Q: A tryptophan sits on a helix of the target, a DUF7667 family protein from Paenibacillus, among hydrophobic and charged neighbours. What suits such a surface?

The target is: MFGIHSVHRRLAELTEKAERLGGYNKLSTNEQKEINHCLIVNAKITREVDELLQLSFIAYQANDTEWQMEICGRLDALRPKFT

The starting nanobody, numbered sequentially along its chain, is: EVQLVESGGGLVQPGGSLRLSCAASGFTFSFYNMYWVRQAPGKGLEWVATIMYDGGTKYYVDSVKGRFTISRDNAKKSLYLQMNSLRAEDTAVYYCARGGLSSSGESSLETLLPYRGQGTLVTVSS

Predicted complex (target, then binder):
């Protein structure tokens, strides 16, 4: 089951509202702070996924099955979940 | 711009020790996992060790486990490789490396780890 991370859903909502209002600077102060928080979280998640995929390549090349399984577990922990 | 500068290589006898250093600049060092890779004469690039961004988890190629220790100091933006019980087959140019921001299907270690310094030569010879 594929999910969209909550930060991406919130960014989409705020971007649509900003578009209707004529710019991100037209959002409330709290909404602008919320965008900043979402961008920070997005950067962290993106970096973590990229680095886990880099480790996955290296673990595969080294034929280290235990390490490969550890990386899969870390990637699963970053996946958006439905409840 | 990303800069990595390796140092500490040299000539050493089998069984000897060396400590390699890598000075990093041009990026937020504490955000990135760091790597040591090496290239023996006439060979391709080989992965040696990895340390996670926070220093908590370390990984080694089997041929160096128990002999090499990777470490980092995020405050000094520095990466280290302590090499003990050196063997002739450890002779190589050693590179400090960082991964790129692209996760597209990389087919080689060179494209996976595009940021490397000039390297430091380690020669293990009697």
């Amino acid at each position: 089951m594929f999910g969209i991370h909550s930060v991406h859903r919130r960014l989409a909502e705020l971007t649509e509202k900003a578009e209707r209002l004529g710019g991100y600077n037209k959002l409330s102060t709290n909404e602008q702070k919320e965008i900043n928080h979402c961008l920070i979280v997005n950067a962290k998640i993106t970096r973590e996924v990229d680095e886990l995929l880099q480790l996955s390549f290296i673990a595969y090349q080294a034929n280290d099955t235990e390490w490969q399984m550890e990386i899969c577990g870390r990637l699963d922990a970053l996946r958006p979940k439905f409840t | 711009e990303v800069q990595l500068v390796e140092s500490g290589g040299g000539l050493v006898q089998p069984g000897g020790s060396l400590r390699l250093s890598c000075a990093a600049s041009g990026f937020t060092f504490s955000f990135y996992n760091m790597y040591w890779v090496r290239q023996a004469p006439g060979k391709g690039l080989e992965w040696v060790a990895t340390i996670m961004y926070d220093g908590g988890t370390k990984y080694y190629v089997d041929s160096v486990k128990g002999r090499f220790t990777i470490s980092r100091d995020n405050a000094k933006k520095s990466l280290y490789l302590q090499m003990n019980s050196l063997r002739a087959e450890d002779t190589a140019v050693y590179y400090c490396a960082r991964g790129g921001l692209s996760s597209s299907g990389e087919s080689s270690l060179e494209t996976l780890l595009p940021y490397r310094g000039q390297g430091t030569l380690v020669t293990v010879s009697s």

A: Substitutions offer clues. Every structure and binding effect here is a computed prediction, presumably a reasonable guess, and none is measured.

Q: In the binder's CDR1 loop, N33 contacts target E51, including through a backbone hydrogen bond, and Y35 rests against target L55 and I58. Do N33R and Y35S together disrupt association?

A: Yes, predicted association is disrupted, and no reliable pose emerges. Crowding at 33 or losing the ring at 35 could be responsible. The start remains the running best.

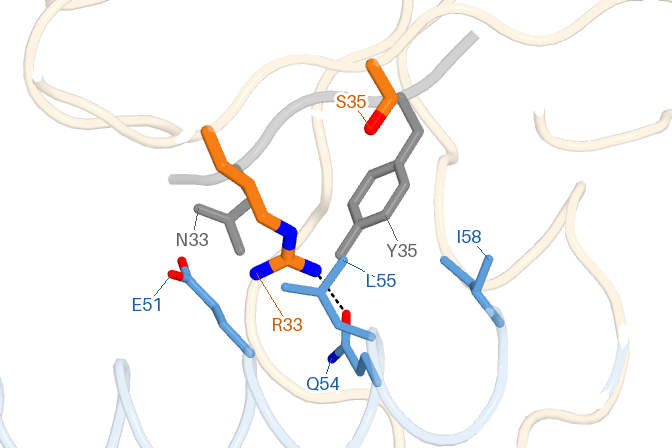
N33R and Y35S near target E51, Q54, L55 and I58, with old side chains gray, new ones orange and target residues blue. Each close-up shows one of several predicted models, with close polar atoms joined by dashes; the text follows the consensus of the predictions, so the two can differ.

Q: L101, in CDR3, only grazes target D50. What's the likely effect of L101K?

A: Likely no real change, so it is not kept. Binder S102 gains hydrogen bonds to target D50, but the lysine hardly reaches that acid, which may be why its charge adds nothing.

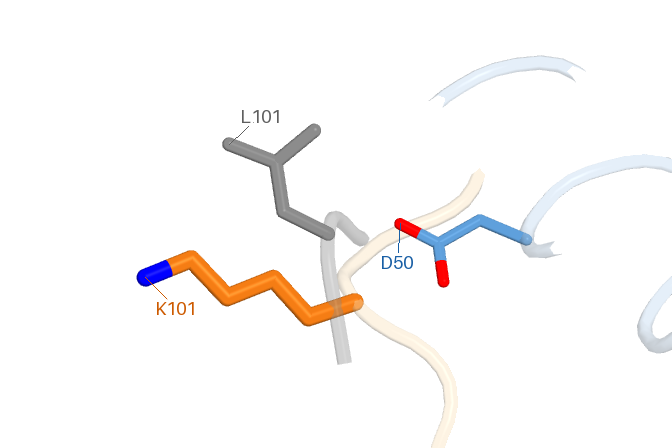
L101K beside target D50.

Q: T50, in CDR2, lies against target L55. In what direction, if any, would T50Y move binding?

A: Downward, by prediction, with the binder's placement uncertain. A large ring probably doesn't fit the threonine's space.

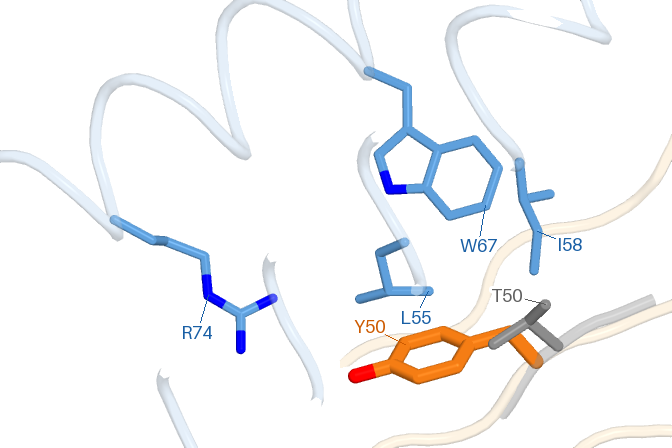
T50Y with target L55, I58, W67 and R74.

Q: The backbone of G100, in CDR3, hydrogen-bonds to target Q54. Does G100Y disrupt association?

A: Yes, modelled association suffers, and no dependable pose remains. Glycine may allow a close approach that a side chain obstructs.

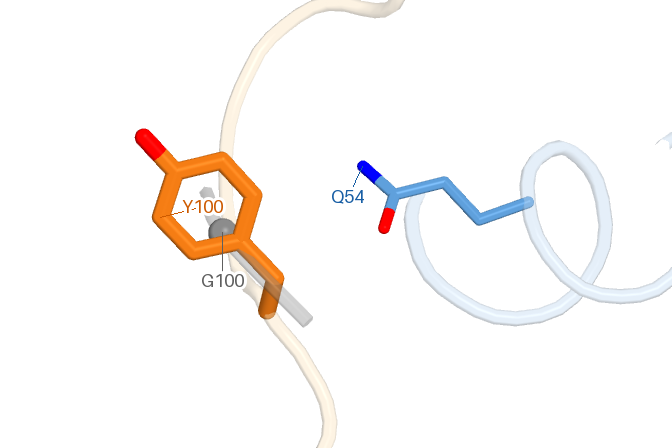
G100Y beside target Q54.

Q: F31, in CDR1, leans on target R47 and bonds to it through the backbone. In CDR3, L101 and S108 brush target D50 and F57, and T111 has no lasting contact. What's the likely effect of F31N, L101G, S108L and T111R?

A: Likely a loss in binding. Without a trustworthy pose, the contacts cannot say which substitution is responsible.

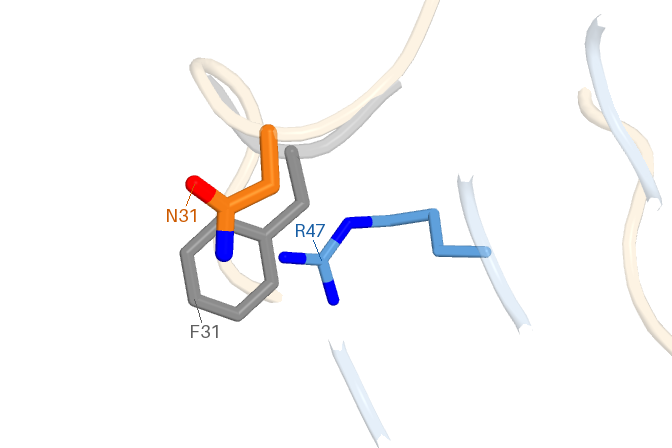
F31N beside target R47.

Q: Which way, if any, would Y35V alone move binding, replacing the ring against target L55 and I58?

A: Downward in the prediction, with no settled pose. Valine is hydrophobic too, so the tyrosine's reach or hydroxyl probably matters.

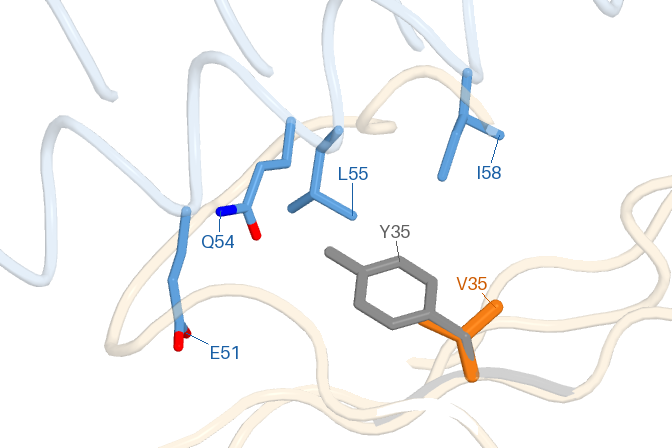
Y35V laid onto the earlier design's pose, near target Q54, L55 and I58.

Q: Y59, in CDR2, rests on that tryptophan, target W67, and hydrogen-bonds to target E70. Does Y59M disrupt association when joined by Y35K, T50I and L101Y, at positions facing target L55, I58 and D50?

A: Yes, disruption is predicted, and the pose is uncertain. Placing a charge against hydrophobic residues makes Y35K a suspect, though it is not isolated.

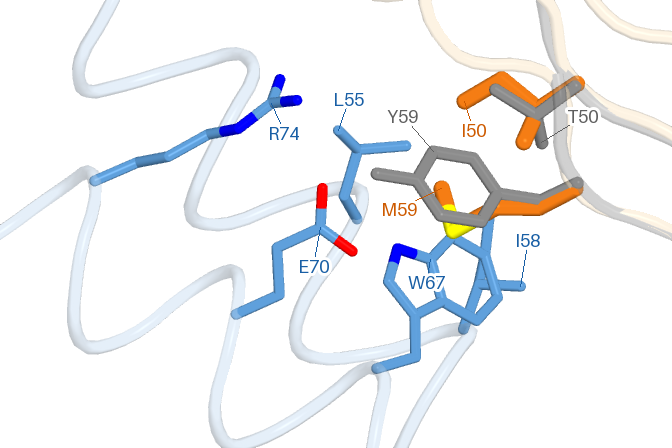
Y59M and T50I laid onto the earlier design's pose, near target L55, W67 and E70.

Q: F31 contacts target R47, while T57, in CDR2, skims target E70 and R74. What's the likely effect of F31S with T57N?

A: Likely no real change, so the start still stands. S31 nearly loses target R47, but binder L101 now meets it, and N57 hydrogen-bonds to target E70. These shifts may cancel.

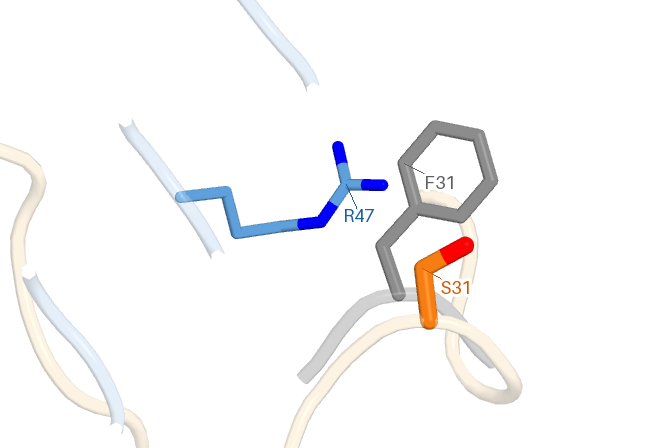
F31S beside target R47.

Q: Where would F31N with Y59H move binding, replacing the rings on target R47 and W67?

A: Upward, as modelled, making this variant the running best. N31 stays against target R47 without the backbone bond, and binder T50 leaves target L55. H59 both rests on and hydrogen-bonds to target W67. A compact polar ring may suit the tryptophan, but either substitution could supply the gain.

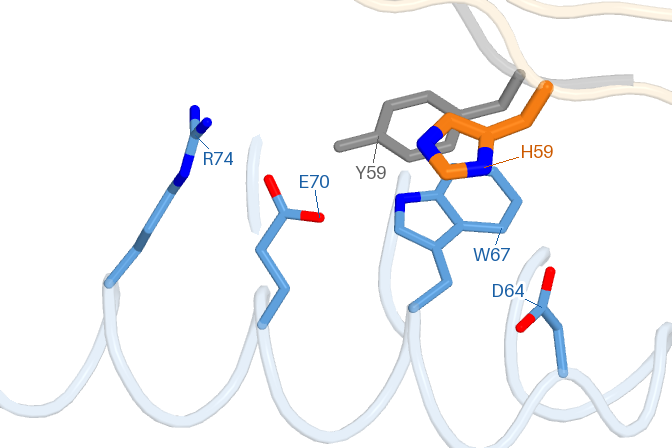
Y59H with target D64, W67, E70 and R74.

Q: S108 scarcely reaches target F57. Does S108T disrupt association?

A: No, predicted association is unaffected, and the variant is set aside. Binder L101 picks up target R47, but threonine seems too short to engage target F57.

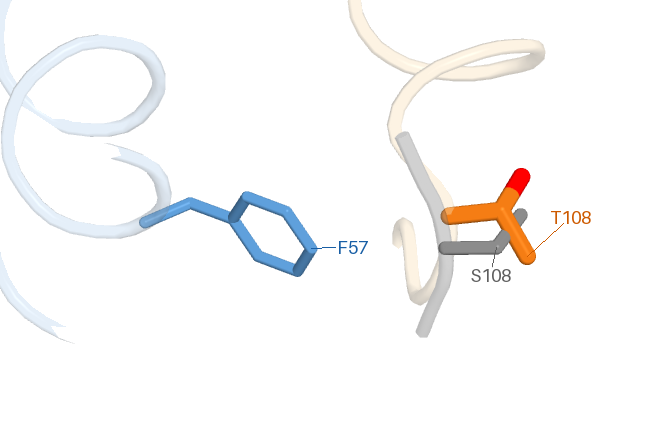
S108T beside target F57.

Q: Y32, in CDR1, lies on target R47, G100 bonds to target Q54, and L101 and S108 graze target D50 and F57. What's the likely effect of Y32D, G100A, L101V and S108N?

A: Likely a large loss, with no credible pose. Aspartate might be repelled by target E51, or alanine might crowd the glycine's spot.

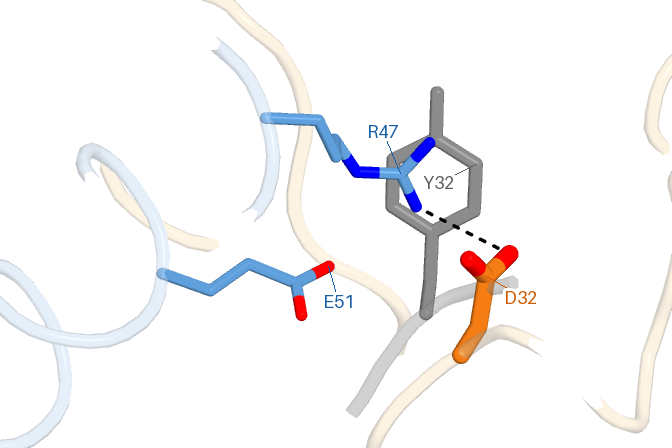
Y32D with target R47 and E51.

Q: Would L101V alone, at the fringe of target D50, move binding either way?

A: Predicted binding stays put, as does the running best. Valine makes equally little contact, which suggests a tolerant position.

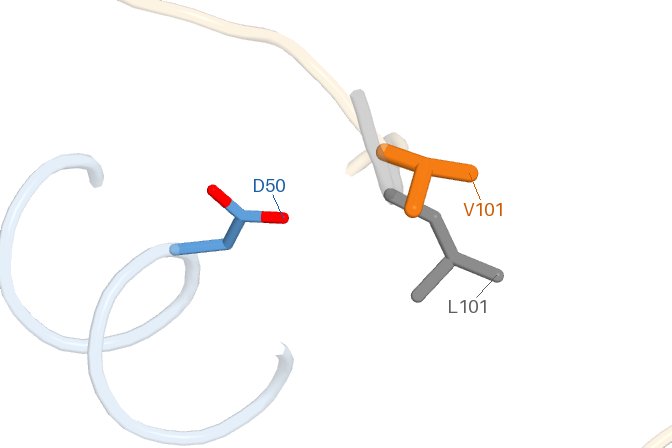
L101V beside target D50.

Q: N31 and Y32 touch target R47, H59 holds target W67, and S108 brushes target F57. Do N31Q, Y32H, H59Y and S108Q disrupt association?

A: Yes, computed association weakens. Yet Q31 hydrogen-bonds to target R47, H32 to target E51, and Y59 to target W67 and E70. Binder T50 regains target L55, while framework W47 loses target A62. These contacts don't readily explain the decline.

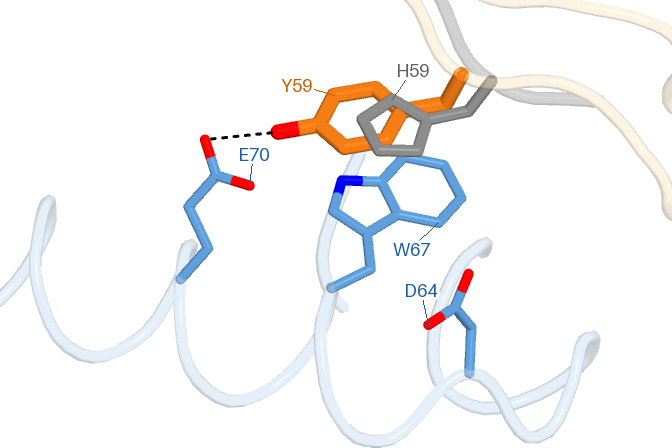
H59Y with target D64, W67 and E70.

Q: S107, in CDR3, makes glancing contact with target F57. What's the likely effect of S107L?

A: Likely a gain, and it joins the running best. Leucine settles against target L53 and F57, probably covering a hydrophobic patch that serine leaves open. Binder Y35 gains a hydrogen bond to target Q54, L109 reaches target F57, and L112 trades target I58 for L53.

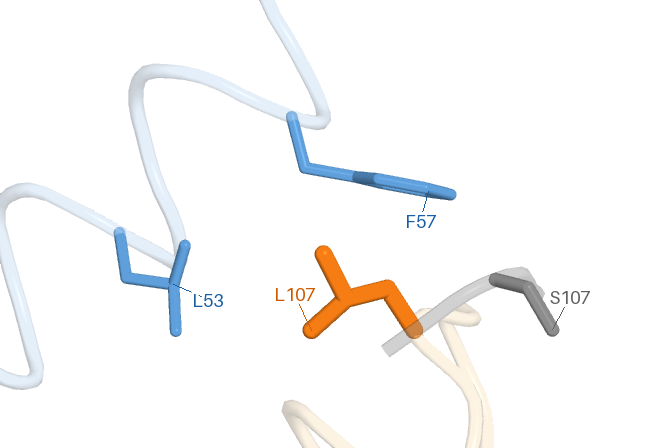
S107L with target L53 and F57.

Q: N33 has its backbone bond to target E51, and H59 sits on target W67. In what direction, if any, would N33Y with H59I move binding?

A: Steeply downward, by prediction. Y33 keeps that bond, adds one to target E48 and presses on target E51 and L55, while I59 meets target L55 and W67. Among other shifts, binder L107 loses target L53 and L109 loses target F57. Bulk at 33 may lever CDR3 away, though losing histidine could also matter.

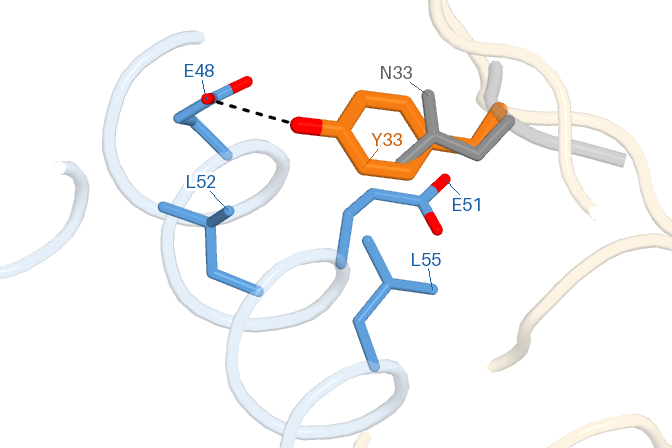
N33Y with target E48, E51, L52 and L55.

Q: Y53 in CDR2 and S103 in CDR3 lack stable contacts, L101 skims target T46 and D50, and S108 skims target F57. Do Y53K, L101V, S103P and S108T disrupt association?

A: No, predicted association is promoted, and all four carry forward. K53 forms a salt bridge with target E51, despite lying near the like-charged target R47. P103 grazes target L53, and V101 and T108 stay peripheral. Binder S102 gains a hydrogen bond to target D50, while N33 loses its bond to target E51 and L109 leaves target F57. L101V and S108T each look neutral alone, so the lysine's charge or loop stiffening by proline is the likelier cause.

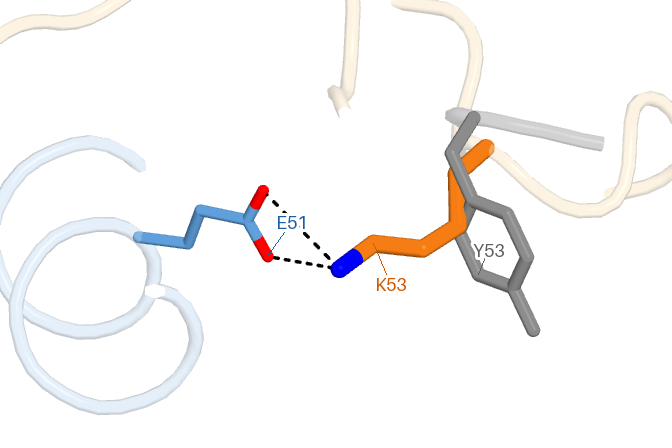
Y53K beside target E51.

Q: N33 now only brushes target E51, L55 and R74. What's the likely effect of N33A?

A: Likely a gain, giving a new running best. Alanine tucks against target E51, perhaps fitting better than an amide with no bonding partner. Binder K53 loses both its salt bridge and its closeness to target R47, so that bridge appears dispensable.

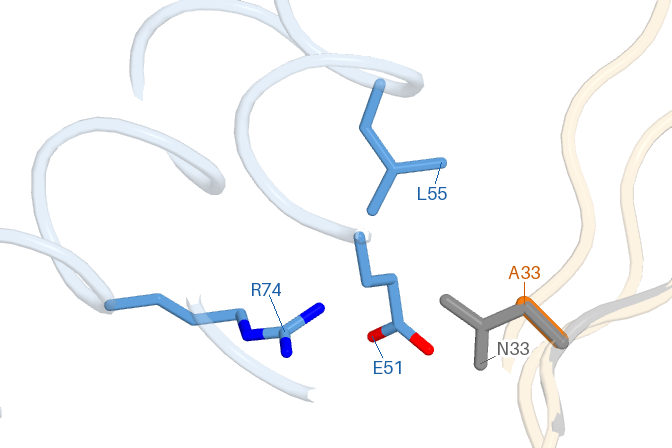
N33A with target E51, L55 and R74.

Q: P103 lies at the edge of target L53. Which way, if any, would P103L move binding?

A: Downward, as modelled. Leucine hardly reaches target L53 either. Binder S102 loses its backbone bond to target D50, L107 leaves target F57, and L113 leaves target Q54. Proline probably helps by shaping the loop.

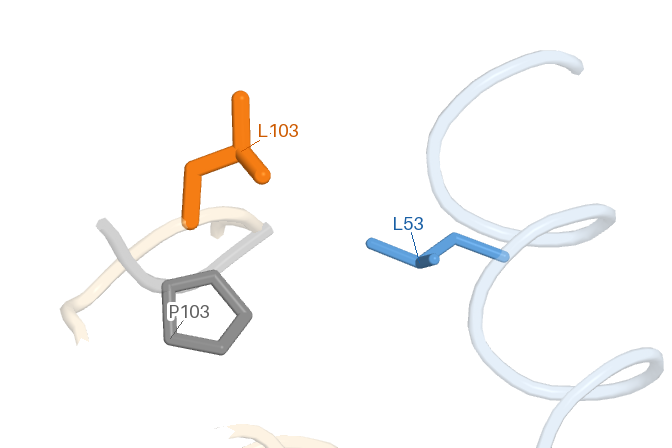
P103L beside target L53.

Q: Which design is best overall?

A: The one carrying F31N, N33A, Y53K, Y59H, L101V, S103P, S107L and S108T. It has a confidently modelled interface and is predicted to bind far better than the start.

Its sequence is: EVQLVESGGGLVQPGGSLRLSCAASGFTFSNYAMYWVRQAPGKGLEWVATIMKDGGTKHYVDSVKGRFTISRDNAKKSLYLQMNSLRAEDTAVYYCARGGVSPSGELTLETLLPYRGQGTLVTVSS

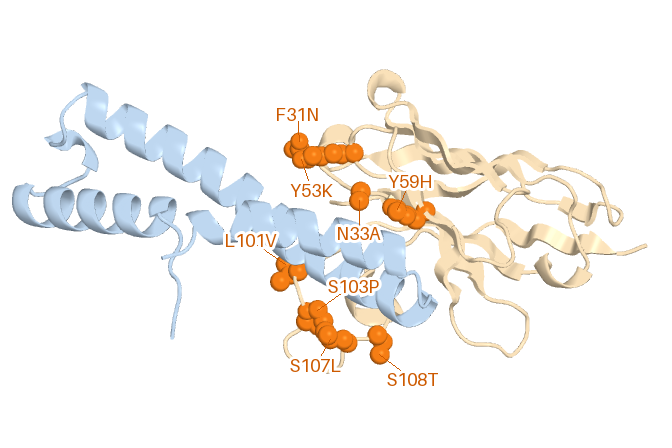
The final complex, with the target pale blue, the binder pale orange and side chains that differ from the start as orange spheres.

Q: What does this target want from a binder?

A: The predictions favor hydrophobic cover for target L53, L55, F57 and I58, supplied by binder Y35, W47, M52 and leucines 107, 109 and 112. Around that core, binder Y35 and G100 hydrogen-bond to target Q54, S102 to target D50, and H59 to target W67 and E70, while N31 and Y32 lie against target R47.

They also favor small side chains at binder 33 and 50, glycine at 100 and proline at 103, with some freedom at 101 and 108. They argue against giving up the ring at 35, adding bulk at 50, 100 or probably 33, and assuming that extra hydrogen bonds make a better design.